Edits to a minibinder against an NlpC/P60 domain-containing protein

The target was an NlpC/P60 domain-containing protein from Methylobacterium.

Target sequence: MHWSADYIGLPWQVGGLTRDGIACWGLARLVYAECLGIPVPDYAAAVPSLEERAEIAGIFAEATSSSGPWHEVGAADAAEFDILVFRRAGLAHHVGIAIGAGRMLHIDTGQDSCLVDYTAGRWASRLVGVYAHKARILDAVMAA

Starting binder: SFSVETMESVAIDYYELAMAGEVDKETLEKIKKAFEYLIRVAGERGDKDKYDFFSRKLRDLEAL

Co-folded model of the target and the binder:
Amino acid sequence: MHWSADYIGLPWQVGGLTRDGIACWGLARLVYAECLGIPVPDYAAAVPSLEERAEIAGIFAEATSSSGPWHEVGAADAAEFDILVFRRAGLAHHVGIAIGAGRMLHIDTGQDSCLVDYTAGRWASRLVGVYAHKARILDAVMAA
Amino acid sequence: SFSVETMESVAIDYYELAMAGEVDKETLEKIKKAFEYLIRVAGERGDKDKYDFFSRKLRDLEAL
Repeated sequence: MHWSADYIGLPWQVGGLTRDGIACWGLARLVYAECLGIPVPDYAAAVPSLEERAEIAGIFAEATSSSGPWHEVGAADAAEFDILVFRRAGLAHHVGIAIGAGRMLHIDTGQDSCLVDYTAGRWASRLVGVYAHKARILDAVMAA
Repeated sequence: SFSVETMESVAIDYYELAMAGEVDKETLEKIKKAFEYLIRVAGERGDKDKYDFFSRKLRDLEAL
């Protein structure tokens, strides 16, 4: 049974971090902790109560910097567990967890978590970037 | 799987963290093995500049 099966049907909750109520980034954090043993910061908690472009951009820049945990990969290179970042109306970003073959595990506002094809439909034109966790890349080099 | 170029970039990022004293001993050993792999790939590809570059970095890591 594929690992994503354990994460389908989870109820949505704004800022949620648990199986009893979860949001898109919380879902990614839960998967990383449970499947990979990799702690991921609660980036959603760093967003101010009002929109602030510079602060949001700063968090993103730090996370994807040379000292941060995420390495950007090409969209065609998206592999299982890579984080897919999508533009949503305005400044809010949406994230999903790649499971291979152009599909992702994600949770959208007001809906239970599910698997979707992100290469077609509403998400296809909104992909901002694909990010691999550097610890996984280092471990992959070790196995080579 | 990850491209060699991705592995090179991430290994260099980890090298900088190691030189700054920001990795634990277990991670340092992984980084050294990553550079051993990159040196082997450079040798297989006949890329002398990369071979020398990664070899110097491995020597730096071994001196820690």

All structures and binding outcomes here were predicted by computation, and none was measured.

Variant 1. Tyrosine in place of the binder's Lys30 was predicted to impair binding severely. From helix 2, the lysine had lain against target Leu138 and Met142 and formed a salt bridge with Asp139. The variant could not be placed reliably on the target, perhaps because a rigid, neutral ring was a poor substitute for a slender, charged chain. Lys30 stayed.

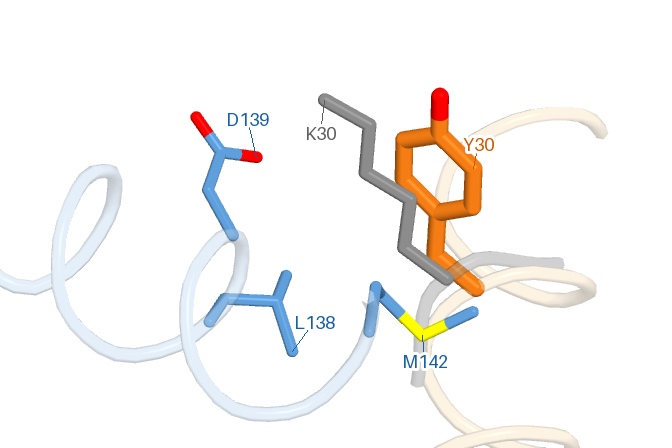
Tyrosine in place of Lys30, with the old side chain gray, the new one orange, and target Leu138, Asp139 and Met142 blue. Each close-up shows one of several predicted models, with close polar atoms joined by dashes; some don't hold up in repeat predictions, and the text doesn't count them.

Variant 2. With arginine in place of Lys30, the design was expected to be a weaker binder. Arginine kept the Asp139 salt bridge and the packing with target Leu138 and Met142, so the contacts did not explain the loss. Positive charge alone was evidently not enough, and the baseline kept its lysine.

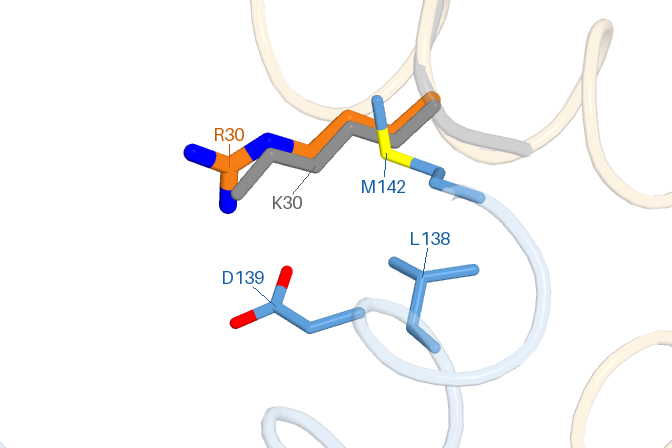
Arginine in place of Lys30, beside target Leu138, Asp139 and Met142.

Variant 3. Tyrosine in place of Phe2, in the binder's N-terminal loop, was computed to be favorable. The ring still rested on target Ala132, Ile137 and Ala140, and now also reached Val73 and made a hydrogen bond to Asp82. The added hydroxyl probably supplied a partner for that carboxylate without sacrificing nonpolar packing. This variant became the baseline.

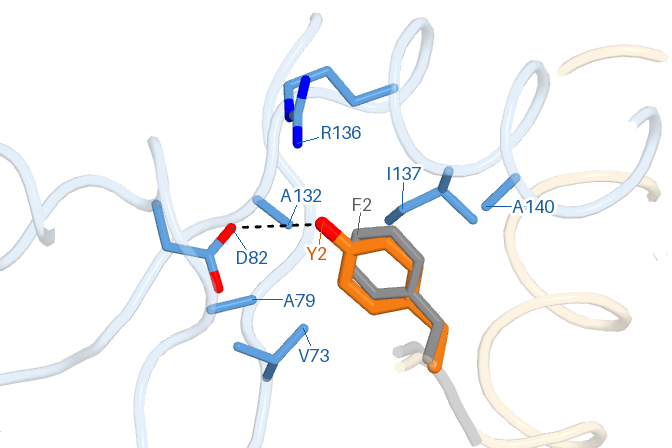
Tyrosine in place of Phe2, among target residues including Val73, Asp82, Ala132, Ile137 and Ala140.

Variant 4. For valine in place of Ala34, in helix 2, the predicted effect was strongly negative. Alanine's methyl group had sat against target Val141, whereas the variant gave no trustworthy bound arrangement. A branched side chain may have been too large where the two helices met. The edit was dropped.

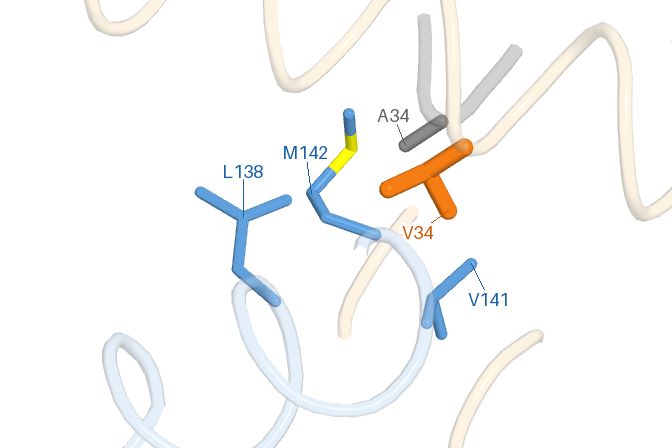
Valine in place of Ala34, near target Leu138, Val141 and Met142.

Variant 5. Lysine in place of Arg40 left predicted binding essentially unchanged. The arginine, in helix 2, had only grazed target Ala144, and the lysine made no lasting contact. There seemed to be little to lose at this edge of the interface, and Arg40 was retained.

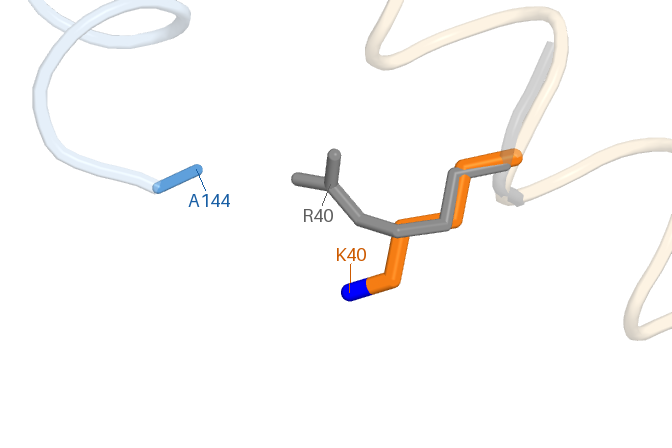
Lysine in place of Arg40, with target Ala144.

Variant 6. Glutamate in place of Asp13, in helix 1, was computed to be highly unfavorable. Aspartate had touched target Ser66 while forming a salt bridge with Lys134. Glutamate preserved the bridge and packed against Lys134, but lost Ser66. Since the charge was the same, the extra methylene probably spoiled the fit. Asp13 stayed.

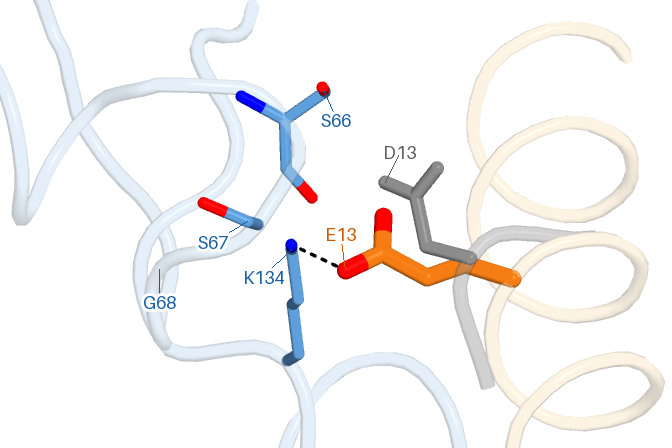
Glutamate in place of Asp13, near target Ser66, Ser67, Gly68 and Lys134.

Variant 7. Serine in place of Asp13 was predicted to impair binding, though less than glutamate had. The short, neutral side chain only brushed target Ser66 and Lys134 and could form no salt bridge, which likely accounted for the loss. Binder Tyr2 picked up a contact with target Ala79, but the variant was not carried forward.

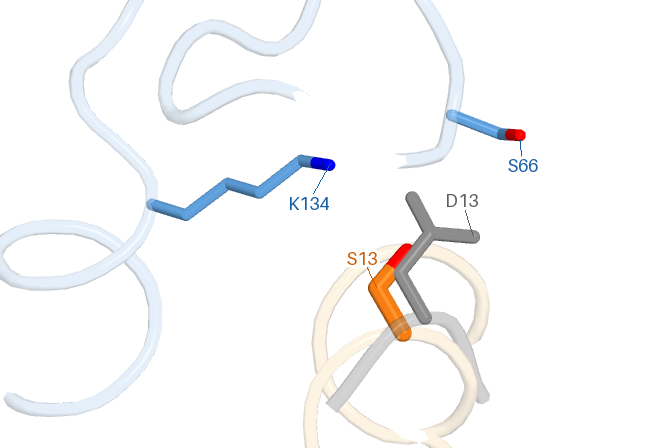
Serine in place of Asp13, with target Ser66 and Lys134.

Variant 8. With aspartate in place of Thr6, in helix 1, the design was expected to be a stronger binder. Threonine had leaned on target Ile137. Aspartate instead lay against His71 and hydrogen-bonded to it. Pairing a carboxylate with the histidine was apparently worth more than the small nonpolar contact given up. Asp6 joined Tyr2 in the baseline.

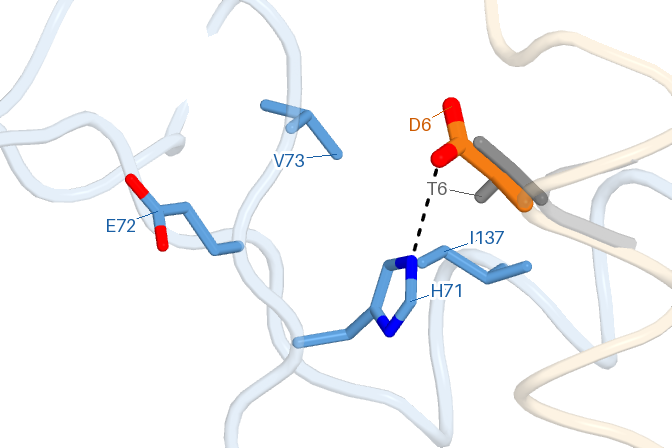
Aspartate in place of Thr6, with target His71, Glu72, Val73 and Ile137.

Variant 9. Methionine in place of Asp13 had a large negative predicted effect. In the current baseline, aspartate packed against both target Ser66 and Lys134 and bridged to the latter. Methionine kept only the Lys134 packing. It was presumably both too long and unable to complement the lysine's charge, and it was discarded.

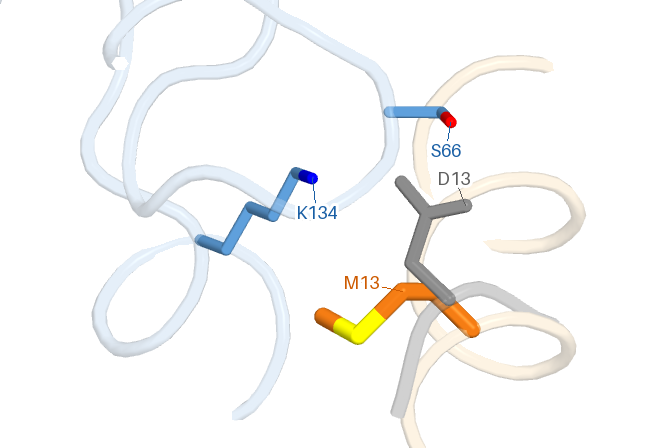
Methionine in place of Asp13, with target Ser66 and Lys134.

Variant 10. Phenylalanine in place of Lys33, in helix 2, was predicted to improve binding. Both side chains contacted target Met142, but an aromatic face plausibly covered the methionine better than a flexible, charged chain did. Binder Tyr2 also gained a contact with target Ala79, whose share in the result was unclear. Phe33 entered the baseline.

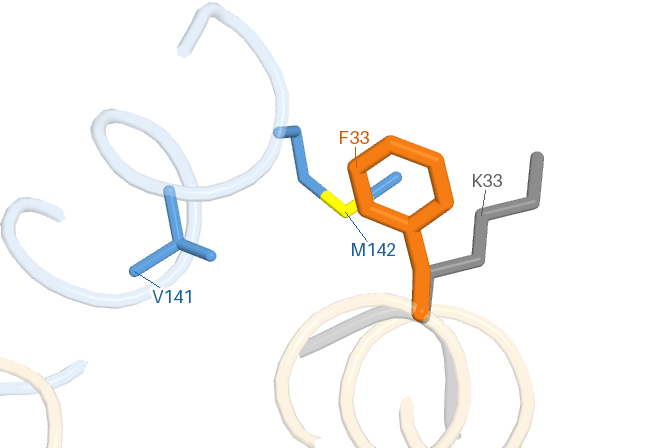
Phenylalanine in place of Lys33, beside target Val141 and Met142.

Variant 11. Valine in place of Ala34, now alongside Asp6 and Phe33, was expected to give a much weaker binder. This time the complex could be modelled, with valine touching target Leu138 as well as Val141. However, binder Met7 lost target Ala140, and binder Tyr37 lost target Ala144. The extra bulk seemed to have pushed the surfaces apart, so Ala34 remained.

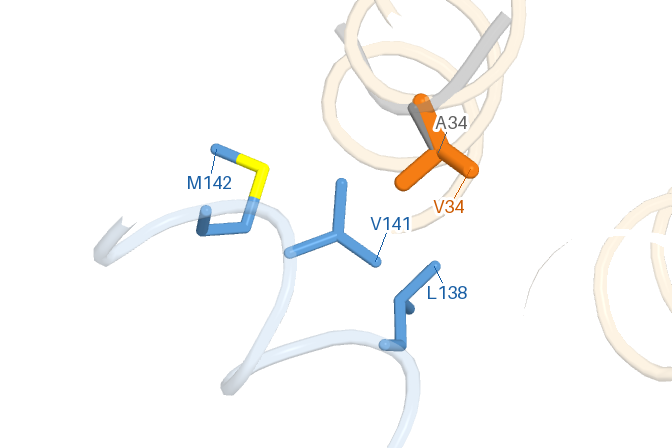
Valine in place of Ala34, with target Leu138, Val141 and Met142.

Variant 12. Lysine in place of Glu22 was computed to be roughly neutral. Neither side chain at this binder loop position made sustained contact with the target, which probably explained why even a charge reversal mattered so little. The baseline was unchanged.

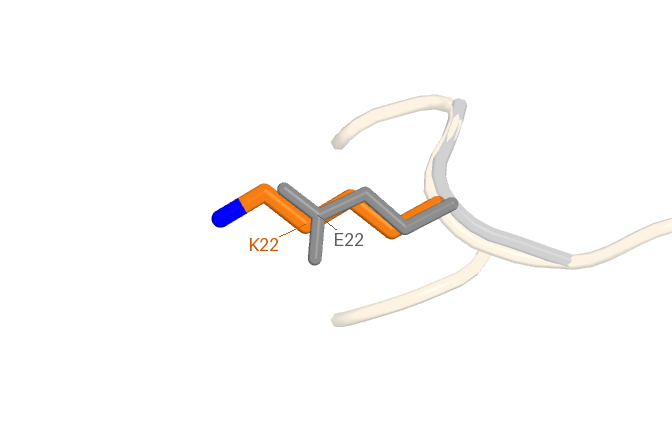
Lysine in place of Glu22, with no target residue close enough to be drawn.

Variant 13. For alanine in place of Ser9, in helix 1, the predicted effect was negligible. Each residue made only glancing contact with target His71, suggesting that the serine hydroxyl contributed little there. Ser9 was kept.

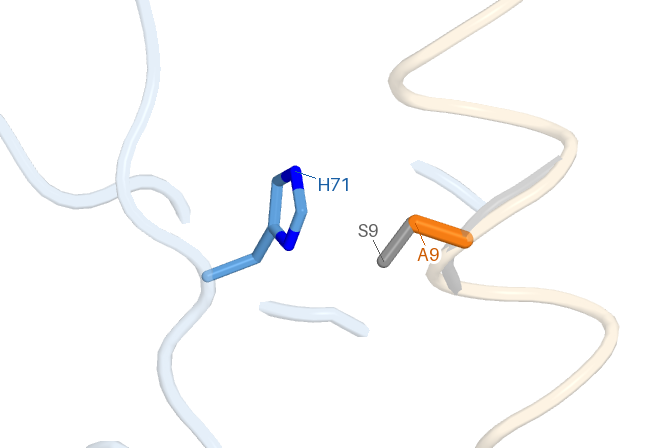
Alanine in place of Ser9, near target His71.

Variant 14. Phenylalanine in place of Tyr2, a return to the starting residue, was computed to be unfavorable. The ring still met target Val73, Ala132, Ile137 and Ala140, but the Asp82 hydrogen bond and the Ala79 contact disappeared. This supported the inference that tyrosine's advantage came from its hydroxyl. Tyr2 stayed.

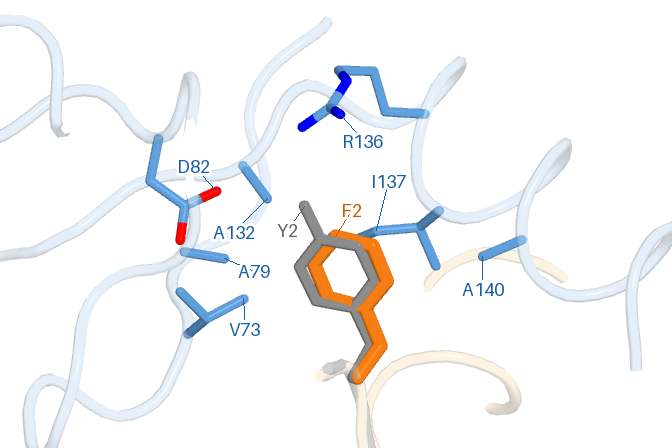
Phenylalanine in place of Tyr2, among target residues including Val73, Ala79, Asp82, Ala132 and Ile137.

Variant 15. Lysine in place of Tyr2 was expected to make a weaker binder. It traded the hydrogen bond to target Asp82 for a salt bridge and kept Val73, Ala132 and Ile137, but lost Ala79 and Ala140. Binder Met7 also lost Ala140. A charge pair apparently could not make up for the ring's broader packing, and the edit was set aside.

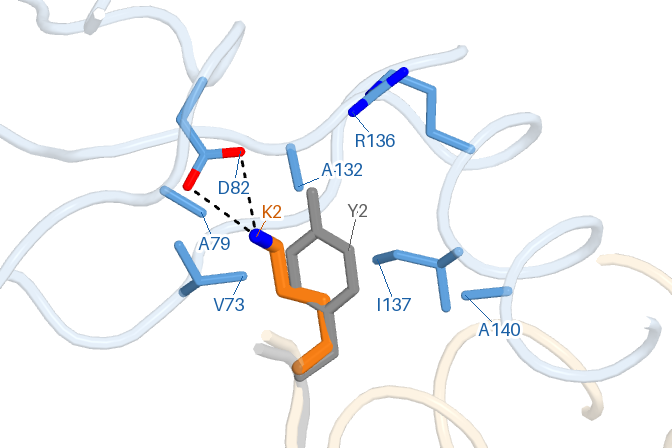
Lysine in place of Tyr2, among target residues including Ala79, Asp82, Ile137 and Ala140.

Variant 16. With leucine in place of Ile31, in helix 2, predicted binding held about level. Both isomers only skimmed target Leu138, so moving the branch point changed little at the interface. The baseline kept Ile31.

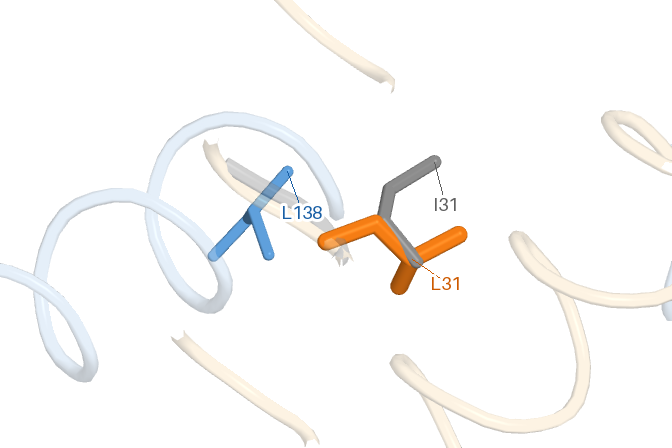
Leucine in place of Ile31, near target Leu138.

Variant 17. Lysine in place of Asp13 was predicted to impair binding greatly. Aspartate had contacted target Ser66 and paired with Lys134, while the variant had no reliably modelled complex. The edit probably set a positive charge against Lys134, in a spot that had already disfavored longer side chains. Asp13 was retained.

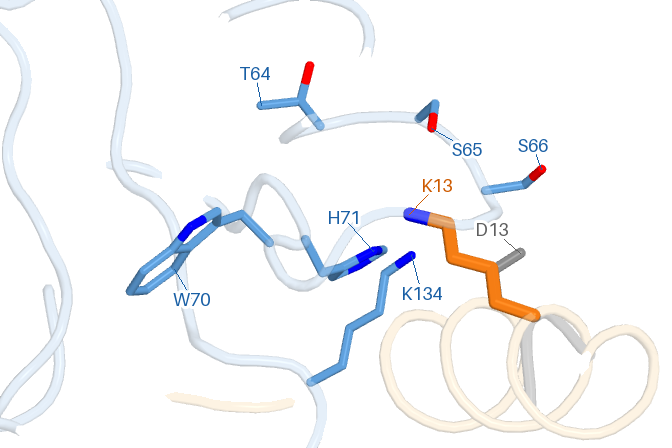
Lysine in place of Asp13, laid onto the baseline's pose near target residues including Ser66, Trp70, His71 and Lys134.

Variant 18. Serine in place of Ile31 had no appreciable predicted effect. Like isoleucine, it made only marginal contact with target Leu138, although binder Phe33 gained a contact with target Val141. The interface seemed indifferent to size and polarity here, which did not establish that the binder's own fold would be. The edit was not adopted.

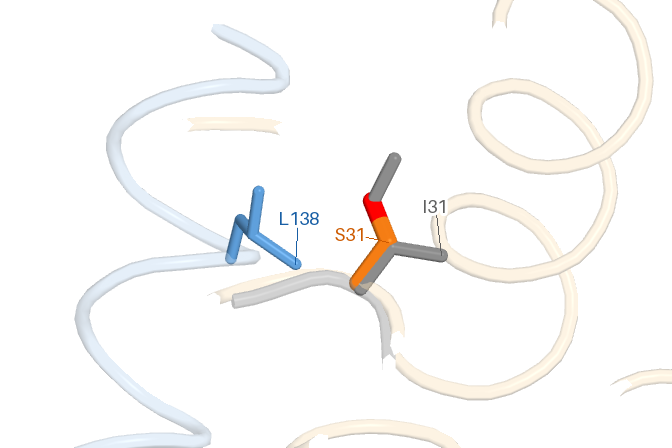
Serine in place of Ile31, near target Leu138.

The best design overall was variant 10, which carried tyrosine in place of Phe2, aspartate in place of Thr6 and phenylalanine in place of Lys33. It was expected to be a much stronger binder than the starting design, and its interface was modelled with confidence.

Final binder: SYSVEDMESVAIDYYELAMAGEVDKETLEKIKFAFEYLIRVAGERGDKDKYDFFSRKLRDLEAL

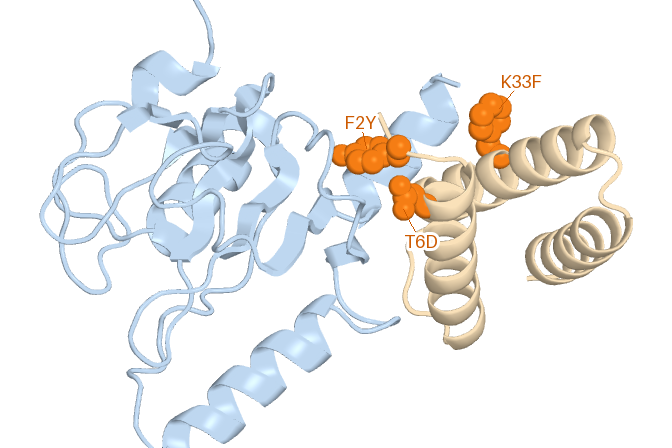
The whole final complex, with the target pale blue, the binder pale orange and the side chains that differ from the start as orange spheres.

Against this target, the predictions favored nonpolar packing along the helix bearing Ile137, Leu138, Val141 and Met142, flanked by well-fitted polar pairs. At binder position 2 they favored tyrosine, offering both a ring for the surface around target Ile137 and a hydroxyl for Asp82. They favored aspartate at position 6 for target His71, aspartate at 13 for Lys134 and Ser66, lysine at 30 for Asp139, phenylalanine at 33 for Met142, and a small alanine at 34 against Val141. Binder Met7, Val10, Tyr14, Leu17 and Tyr37 completed the interface, with Tyr14 hydrogen-bonding to the backbone of target Ala135, but these were never varied.

The substitutions tried at peripheral binder positions 9, 22, 31 and 40 made little predicted difference. The predictions argued against added bulk at 34, against a longer, neutral or positive side chain at 13, against tyrosine or arginine at 30, and against giving up either the ring or the hydroxyl at 2. Even edits that preserved a salt bridge were computed to be unfavorable, so the models favored matching a side chain's shape as well as its charge.